The target is a baseplate protein J-like domain-containing protein from Thalassospira.

Target sequence: MGESLGGPYSAVPDWPGRDASDIGHARITAFLVLDIQQSREKAEYVRNRIISQVATADPVLPEDDIVMNAYSVSIGPVTSVIEPTIDDTGEAPVAVHTADLLAAVERRIADIGTVWSGR

Starting minibinder sequence: MKKRKLIYEKSVSANNLEDLVDEILKAAGIEGDKYPKEELLEQIKYSLETGKPAPLEPPSINPPDFPPTLALTIKKSEDGDIYIADFYELKQ

Co-folded model of the target and the binder:
Amino acid sequence: MGESLGGPYSAVPDWPGRDASDIGHARITAFLVLDIQQSREKAEYVRNRIISQVATADPVLPEDDIVMNAYSVSIGPVTSVIEPTIDDTGEAPVAVHTADLLAAVERRIADIGTVWSGR
Amino acid sequence: MKKRKLIYEKSVSANNLEDLVDEILKAAGIEGDKYPKEELLEQIKYSLETGKPAPLEPPSINPPDFPPTLALTIKKSEDGDIYIADFYELKQ
Repeated sequence: MGESLGGPYSAVPDWPGRDASDIGHARITAFLVLDIQQSREKAEYVRNRIISQVATADPVLPEDDIVMNAYSVSIGPVTSVIEPTIDDTGEAPVAVHTADLLAAVERRIADIGTVWSGR
Repeated sequence: MKKRKLIYEKSVSANNLEDLVDEILKAAGIEGDKYPKEELLEQIKYSLETGKPAPLEPPSINPPDFPPTLALTIKKSEDGDIYIADFYELKQ
């Protein structure tokens, strides 16, 4: 049995409303831990893409997926899809609420600012 | 988009996770003073608990476009005394 993931240096975010048994929230957790890690710049990149997609009432052009080492993310204004890029995991694409992804990424940015920036 | 496969390359081991971080960085050719060991420690704890491969990636200013990179899986030995990191190349 492994130790609980947690604490100020943990890669596992704990955003408001996170439910560890929710398959979408679990996929968001995996994305934040394995791809974003503790990079503010990666987290802000994803946040800005979400804000852009949500602000566009009638998206005219599709944007390219955000492709990282473990997952690829297709951002939609309501629903986003997080898909593995590694074949051997056996994981399927998971549709998540874009609002949940945004909340998780914003909490990661806030946590990086208070813990990793030395404040 | 085409998924990438894990191609086993090598393993390192250590008696605890903090020492395993050092062995991982050495095997990857990364100087220990130049890498945030605390972040790697948290990532390998997550890989140990979930079994998920953890891409080995230094902190980055920009998301990678489509990098050829290494990934790790972390496990305990059957006796539970030793932690093992298996290195994989990610290939198309």

All structures and binding effects here are computed estimates that await experimental testing.

The first design combines the binder substitutions Glu42Leu, Pro53Glu and Ile61Lys. Glu42, in helix 2, lies against target Tyr9 and Ser10, while loop residue Pro53 meets target Ile86 and Thr89, and Ile61 meets target Glu41. Once all three are in the sequence, predicted affinity is lower. No reliable binding mode emerges to show which is responsible, and the starting sequence remains the working design.

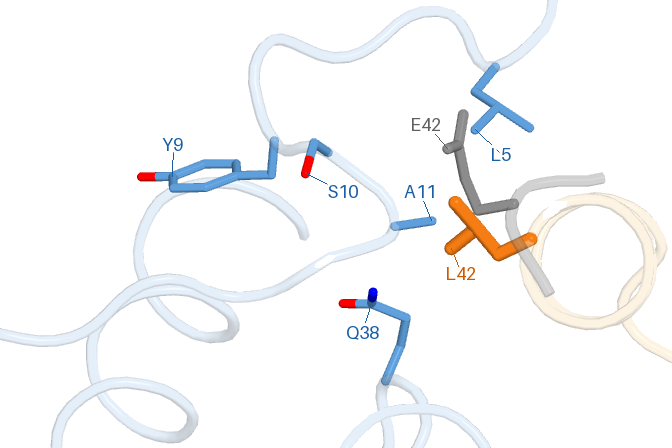
Glu42Leu near target Tyr9 and Ser10, with the old side chain gray, the new one orange and target residues blue. The close-ups each come from a single predicted structure, whose polar contacts are dashed; the text goes by what most predictions agree on, which may be fewer bonds.

Leu6Phe alters a strand 1 residue that contacts target Ile86 and Asp88. This variant is predicted to bind more weakly than the working design. Its placement is uncertain, though the ring may be too bulky here.

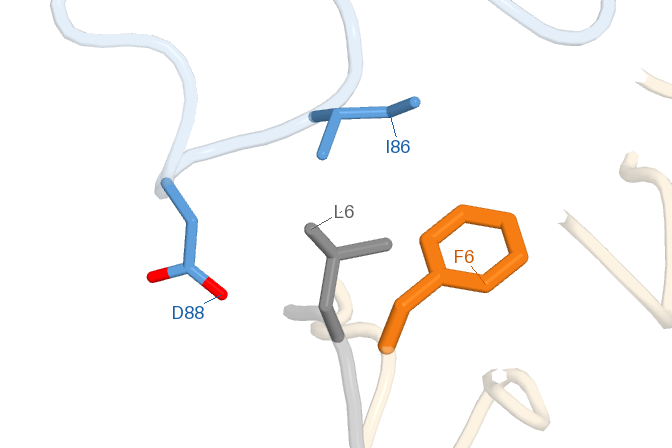
Leu6Phe, overlaid on the earlier pose, beside target Ile86 and Asp88.

Glu39Asn shortens and neutralizes a helix 2 side chain resting on target Gln38. Carrying it, the modelled complex appears more stable, and this becomes the working design. Asn39 keeps the contact, and binder Tyr46 gains target Thr29. A small neutral amide may suit the neighboring glutamine better.

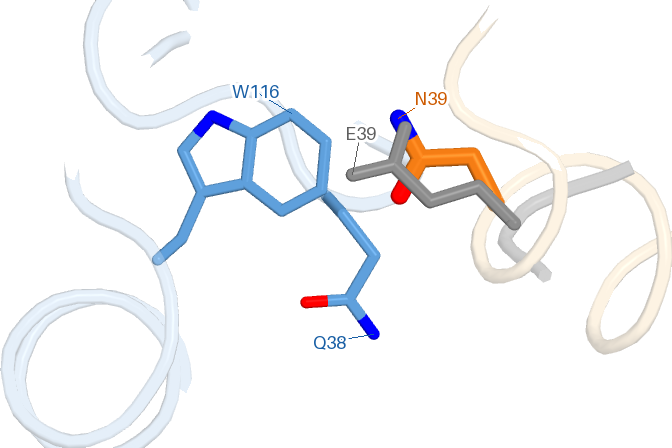
Glu39Asn with target Gln38 and Trp116.

Gln43Glu puts a charge on helix 2 where it touches target Gln37. The predicted effect is reduced binding. Glu43 forms a hydrogen bond to that glutamine, which perhaps fails to repay the cost of stripping water from a carboxylate.

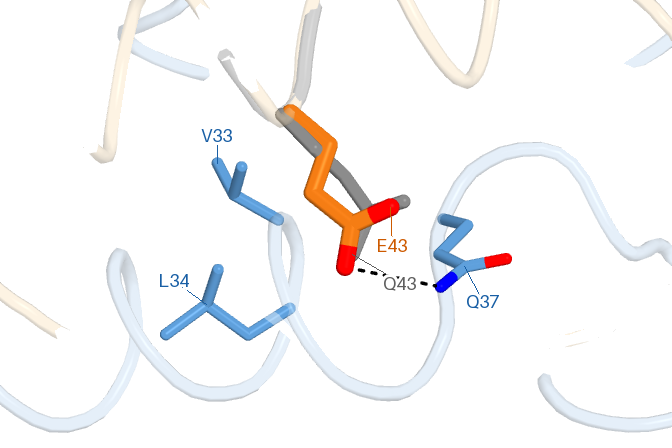
Gln43Glu with target Val33, Leu34 and Gln37.

Glu42Arg, Lys45Glu and Phe66Leu come together. Binder Glu42 now hydrogen-bonds to target Gln38 and pairs with target Arg108, whereas the other two only graze the surface. Following these substitutions, computed binding is reduced. Arg42 lies on target Tyr9 and Ala11, Glu45 meets target Leu5, and Leu66 has no lasting partner. Losing the salt bridge plausibly contributes.

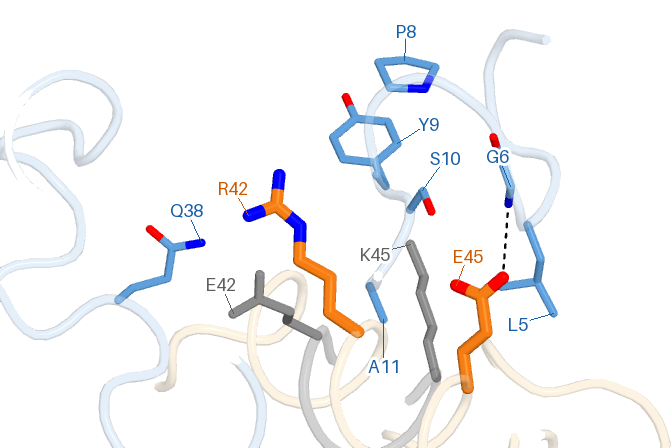
Glu42Arg and Lys45Glu with target Leu5, Tyr9, Ala11 and Gln38.

Met1Ala, Arg4Leu and Lys5Gln remodel the binder's N-terminus. Met1 touches a patch including target Glu83 and Thr85, Arg4 makes backbone hydrogen bonds with target Thr85 and Asp87, and Lys5 forms a salt bridge to that aspartate. With these in place, affinity is expected to fall. Ala1 meets target Asp87, Leu4 meets target Ile86 and Asp88, and Gln5 disengages, suggesting that the segment slips along this acidic stretch.

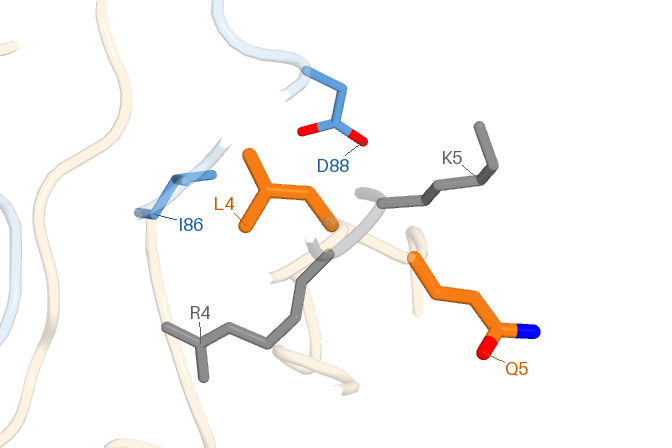
Arg4Leu and Lys5Gln near target Ile86 and Asp88, with the old binder overlaid on the new pose.

Pro36Trp, Lys52His and Asn62Trp all fall in loops. Pro36 touches target Trp116, Lys52 pairs with target Glu91, and Asn62 bonds to the backbone of target Val67. The variant is predicted to bind about as well as the working design, which is retained. His52 hydrogen-bonds to target Tyr71 and Glu91, possibly offsetting the lost salt bridge, while neither new tryptophan makes much contact.

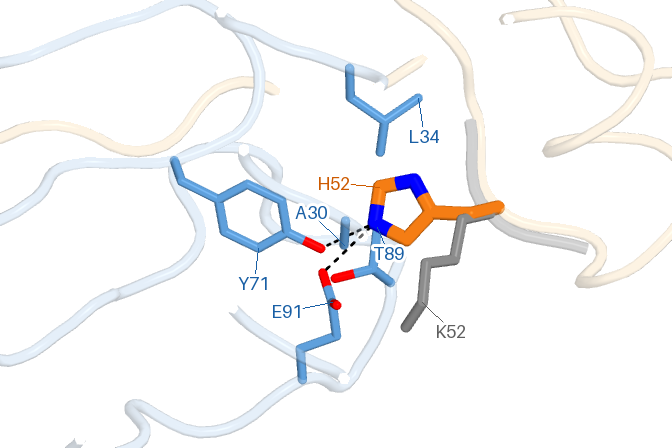
Lys52His with target Leu34, Tyr71, Thr89 and Glu91.

Ala54Trp enlarges a loop residue that scarcely reaches target Leu34. With it, the modelled complex appears more stable, and the substitution is carried forward. The indole rests on that leucine, probably burying more hydrophobic surface. Helix 2 also gains hydrogen bonds, from Asn39 to target Gln38 and from Gln43 to the backbone of target Val33.

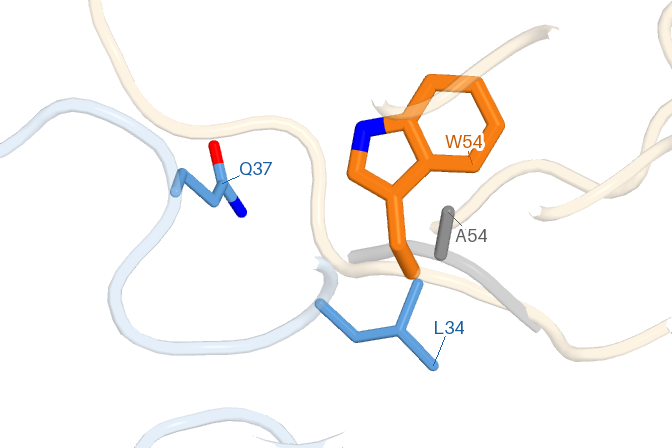
Ala54Trp with target Leu34 and Gln37.

Tyr46Phe removes the hydroxyl from a helix 2 ring covering target Thr29, Ala30, Val33 and Leu34. The prediction is a large loss of binding. Phe46 touches the same residues, so the contacts do not explain the result.

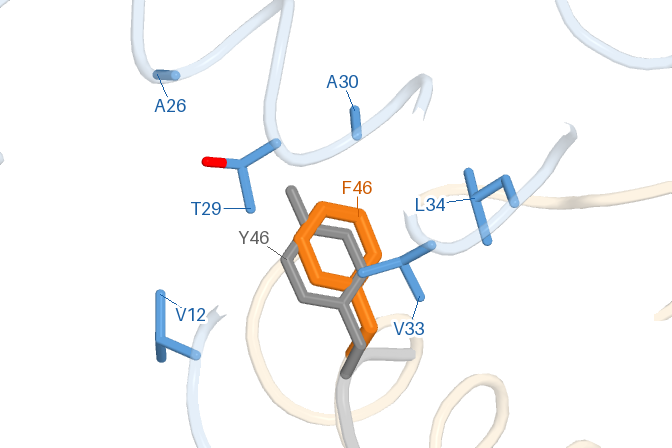
Tyr46Phe with target Thr29, Ala30, Val33 and Leu34.

The next design joins Asn39Val, Tyr46Gln and Glu57Gln. Asn39 contacts target Gln38 and Trp116, Tyr46 covers the target helix, and loop residue Glu57 pairs with target Lys42. After these changes, predicted binding drops sharply. The binder cannot be placed reliably, but removing both an aromatic ring and a salt bridge may be costly.

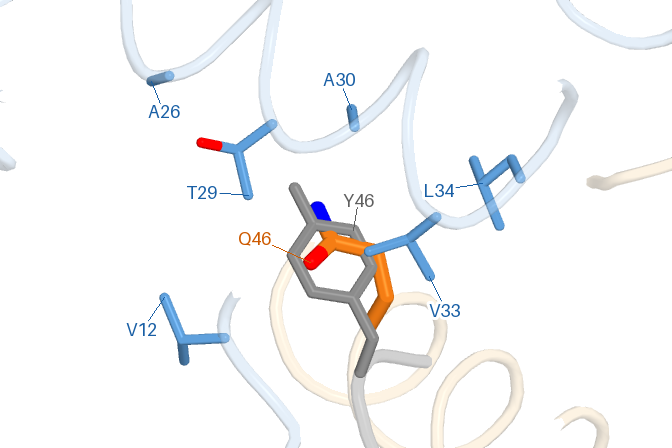
Tyr46Gln with target Thr29, Ala30, Val33 and Leu34.

Asn39Glu and Trp54Ala restore the starting residues facing target Gln38 and Leu34, while Ser60Asn changes a loop residue without a stable partner. Once these are introduced, computed affinity is much lower. Glu39 lacks the backbone hydrogen bond, Ala54 hardly reaches the leucine, and Asn60 only brushes target Glu41. Undoing the earlier gains is the likely cause.

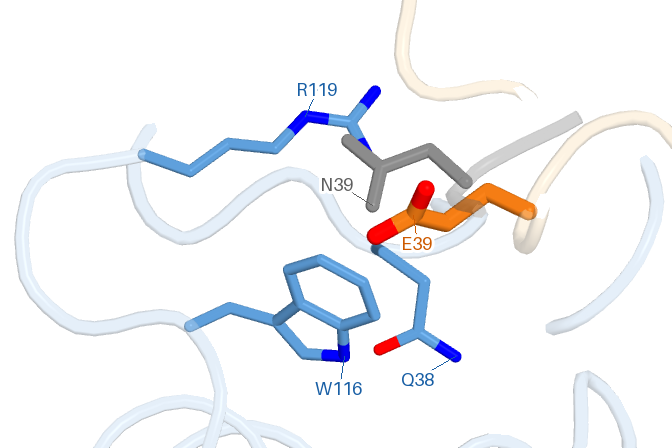
Asn39Glu with target Gln38, Trp116 and Arg119.

Gln43Glu recurs, now that Gln43 hydrogen-bonds to target Gln38 and the backbone of target Val33. This variant is predicted to be a far weaker binder. Glu43 keeps only its contact with target Gln37, and the binder moves. A carboxylate cannot donate a hydrogen bond to a backbone carbonyl, which probably matters here.

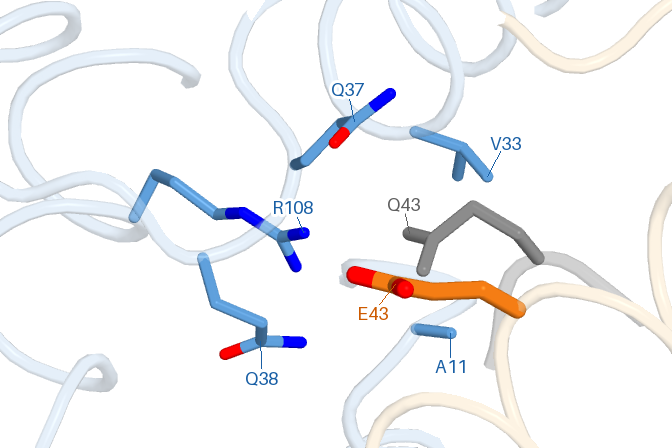
Gln43Glu with target Val33, Gln37 and Gln38.

Glu42Val, Trp54Phe and Pro63Tyr are made together. Glu42 bonds to target Gln38 and Arg108, Trp54 covers target Leu34, and loop residue Pro63 has no persistent contact. Bearing these, the modelled complex appears far less stable. Val42 touches only target Ala11, Phe54 just skims the leucine, and Tyr63 reaches target Val67 and Met68. The lost polar bonds and packing seem to outweigh that addition.

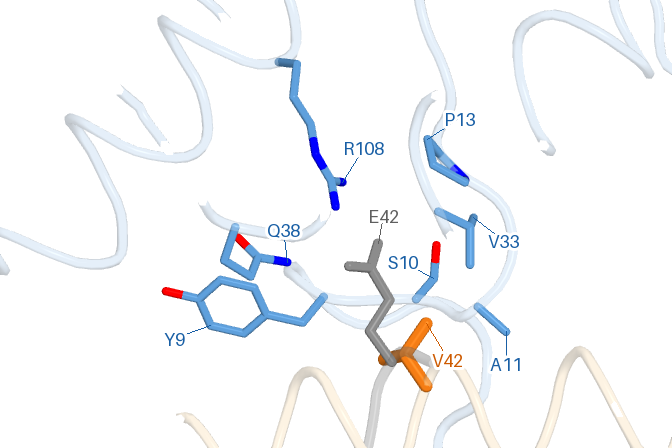
Glu42Val with target Ala11, Val33, Gln38 and Arg108.

Lys52Glu reverses the charge of a residue that lies on target Leu34 and pairs with target Glu91. The predicted effect is greatly reduced binding. Glu52 sits near the target glutamate, the binder shifts, and helix 2 loses hydrogen bonds. Repulsion between the acids is the likely trigger.

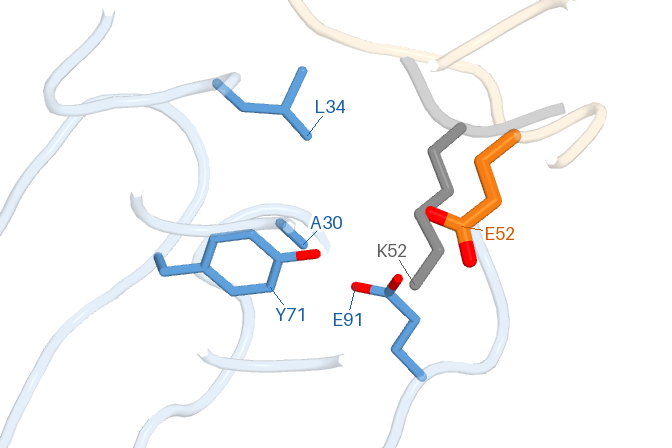
Lys52Glu with target Leu34, Tyr71 and Glu91.

Gln43Leu removes the amide that bonds to target Val33 and Gln38. Following it, computed binding is much reduced. Leu43 nestles against target Val33, Leu34 and Gln37 in an altered pose, but hydrophobic contact apparently cannot replace the hydrogen bonds.

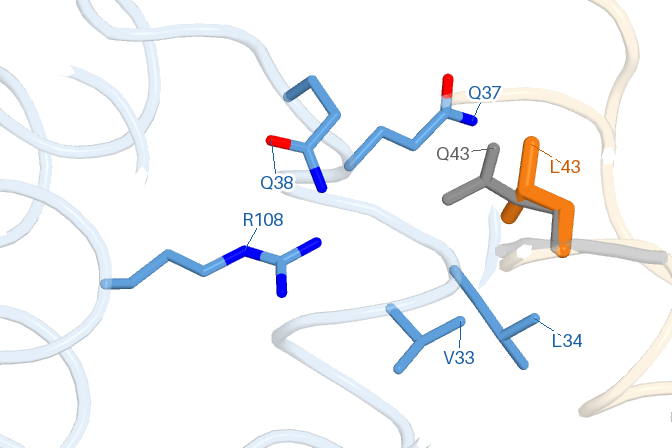
Gln43Leu with target Val33, Leu34, Gln37 and Gln38.

Leu6Val, Asn39Met and Lys52Arg change residues facing target Ile86, Gln38 and Glu91, respectively. With all three present, expected affinity is far lower. No dependable pose results, so the cause is unresolved, and arginine, which keeps the positive charge, cannot be judged separately.

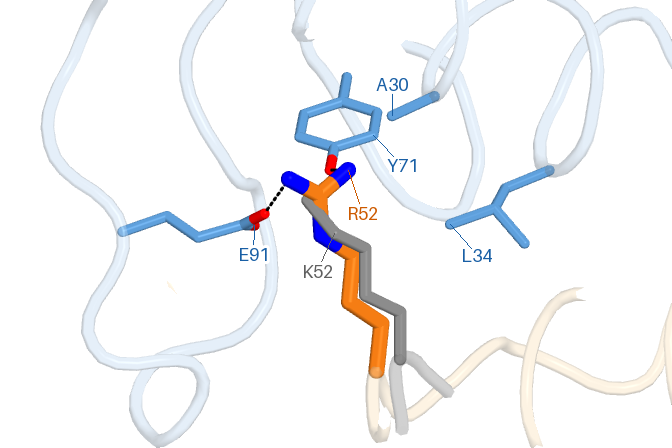
Lys52Arg with target Leu34, Tyr71 and Glu91.

Leu6Lys, Glu42Trp and Ile61Phe replace the partners of target Ile86, Arg108 and Glu41, respectively. The variant is predicted to bind much more weakly. Lys6 still meets the isoleucine but loses its backbone bond to target Asp88, and Phe61 makes only glancing contacts. Trp42 spreads across target Ala11, Pro13, Val33, Gln38 and Arg108, yet broad coverage may be a poor exchange for the salt bridge.

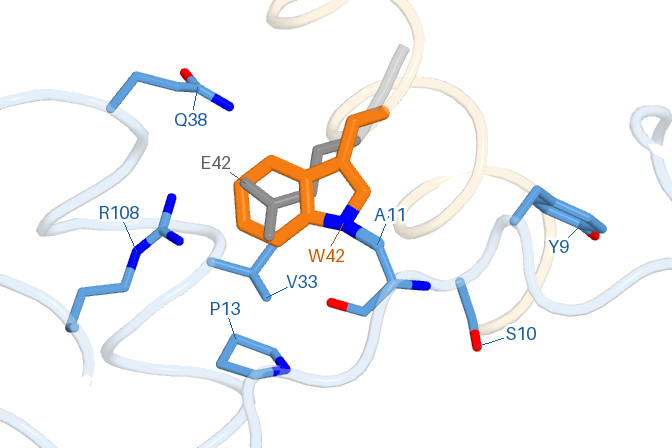
Glu42Trp with target Ala11, Pro13, Val33, Gln38 and Arg108.

Leu6Asn, Glu42Leu and Pro55His again alter the partners of target Ile86 and Arg108, along with a loop proline touching target Gln37, Asn69 and Ala70. Carrying them, the modelled complex appears much less stable. Its geometry is uncertain, perhaps because separate parts of the interface are disturbed at once.

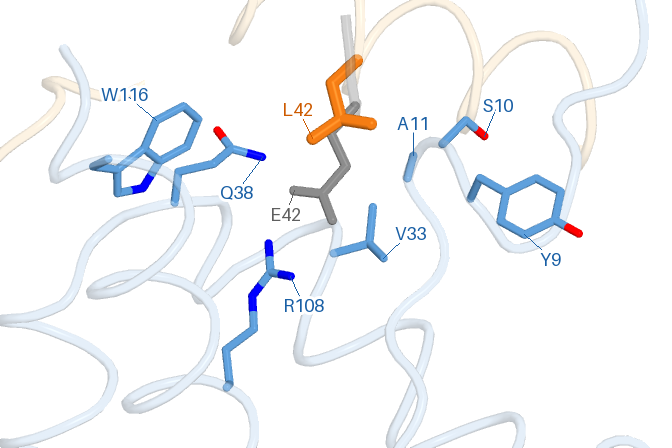
Glu42Leu with target Val33, Gln38, Arg108 and Trp116.

Tyr46Phe returns with Phe66Gly and Asp81Ile. Tyr46 covers the target helix, while the two loop residues make no sustained target contact. The prediction is enhanced binding, and all three are kept. Phe46 retains the ring's contacts, Gly66 and Ile81 remain unengaged, binder Gln43 adds packing against target Val33, and binder Ile61 leaves target Glu41. Since Tyr46Phe alone fares poorly, the loop substitutions presumably act indirectly, in a way the contacts do not reveal.

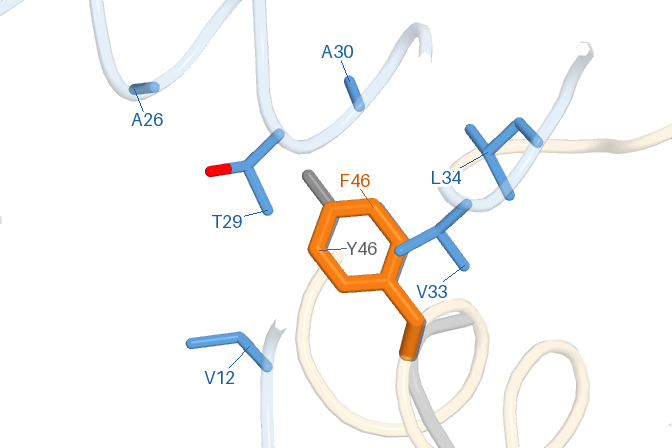
Tyr46Phe beside target Thr29, Ala30, Val33 and Leu34.

This last design is the best overall, with predicted binding far above that of the start. It carries Glu39Asn, Tyr46Phe, Ala54Trp, Phe66Gly and Asp81Ile.

Final sequence: MKKRKLIYEKSVSANNLEDLVDEILKAAGIEGDKYPKENLLEQIKFSLETGKPWPLEPPSINPPDGPPTLALTIKKSEDGIIYIADFYELKQ

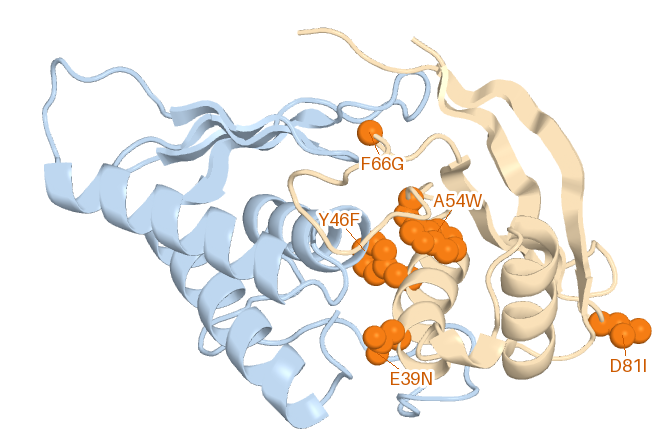
The final complex, with the target pale blue, the binder pale orange and side chains that differ from the start as orange spheres.

Against this target, the predictions favor aromatic cover for the helix bearing Val33 and Leu34: tryptophan at binder position 54 and a ring at 46, where phenylalanine succeeds only alongside Phe66Gly and Asp81Ile. Around target Gln38 they favor neutral amides, binder Asn39 and Gln43. Complementary charges flank this patch, with binder Glu42, Lys52 and Glu57 facing target Arg108, Glu91 and Lys42, although the evidence for both binder glutamates comes from combined substitutions. The binder's N-terminus holds the target's Thr85 to Asp87 stretch through the Arg4 backbone and the aliphatic Leu6.

The predictions disfavor glutamate or leucine at binder position 43, an acid at 52 and phenylalanine at 6. Every design that replaces binder Glu42 also loses predicted affinity, even when the new side chain touches more of the target.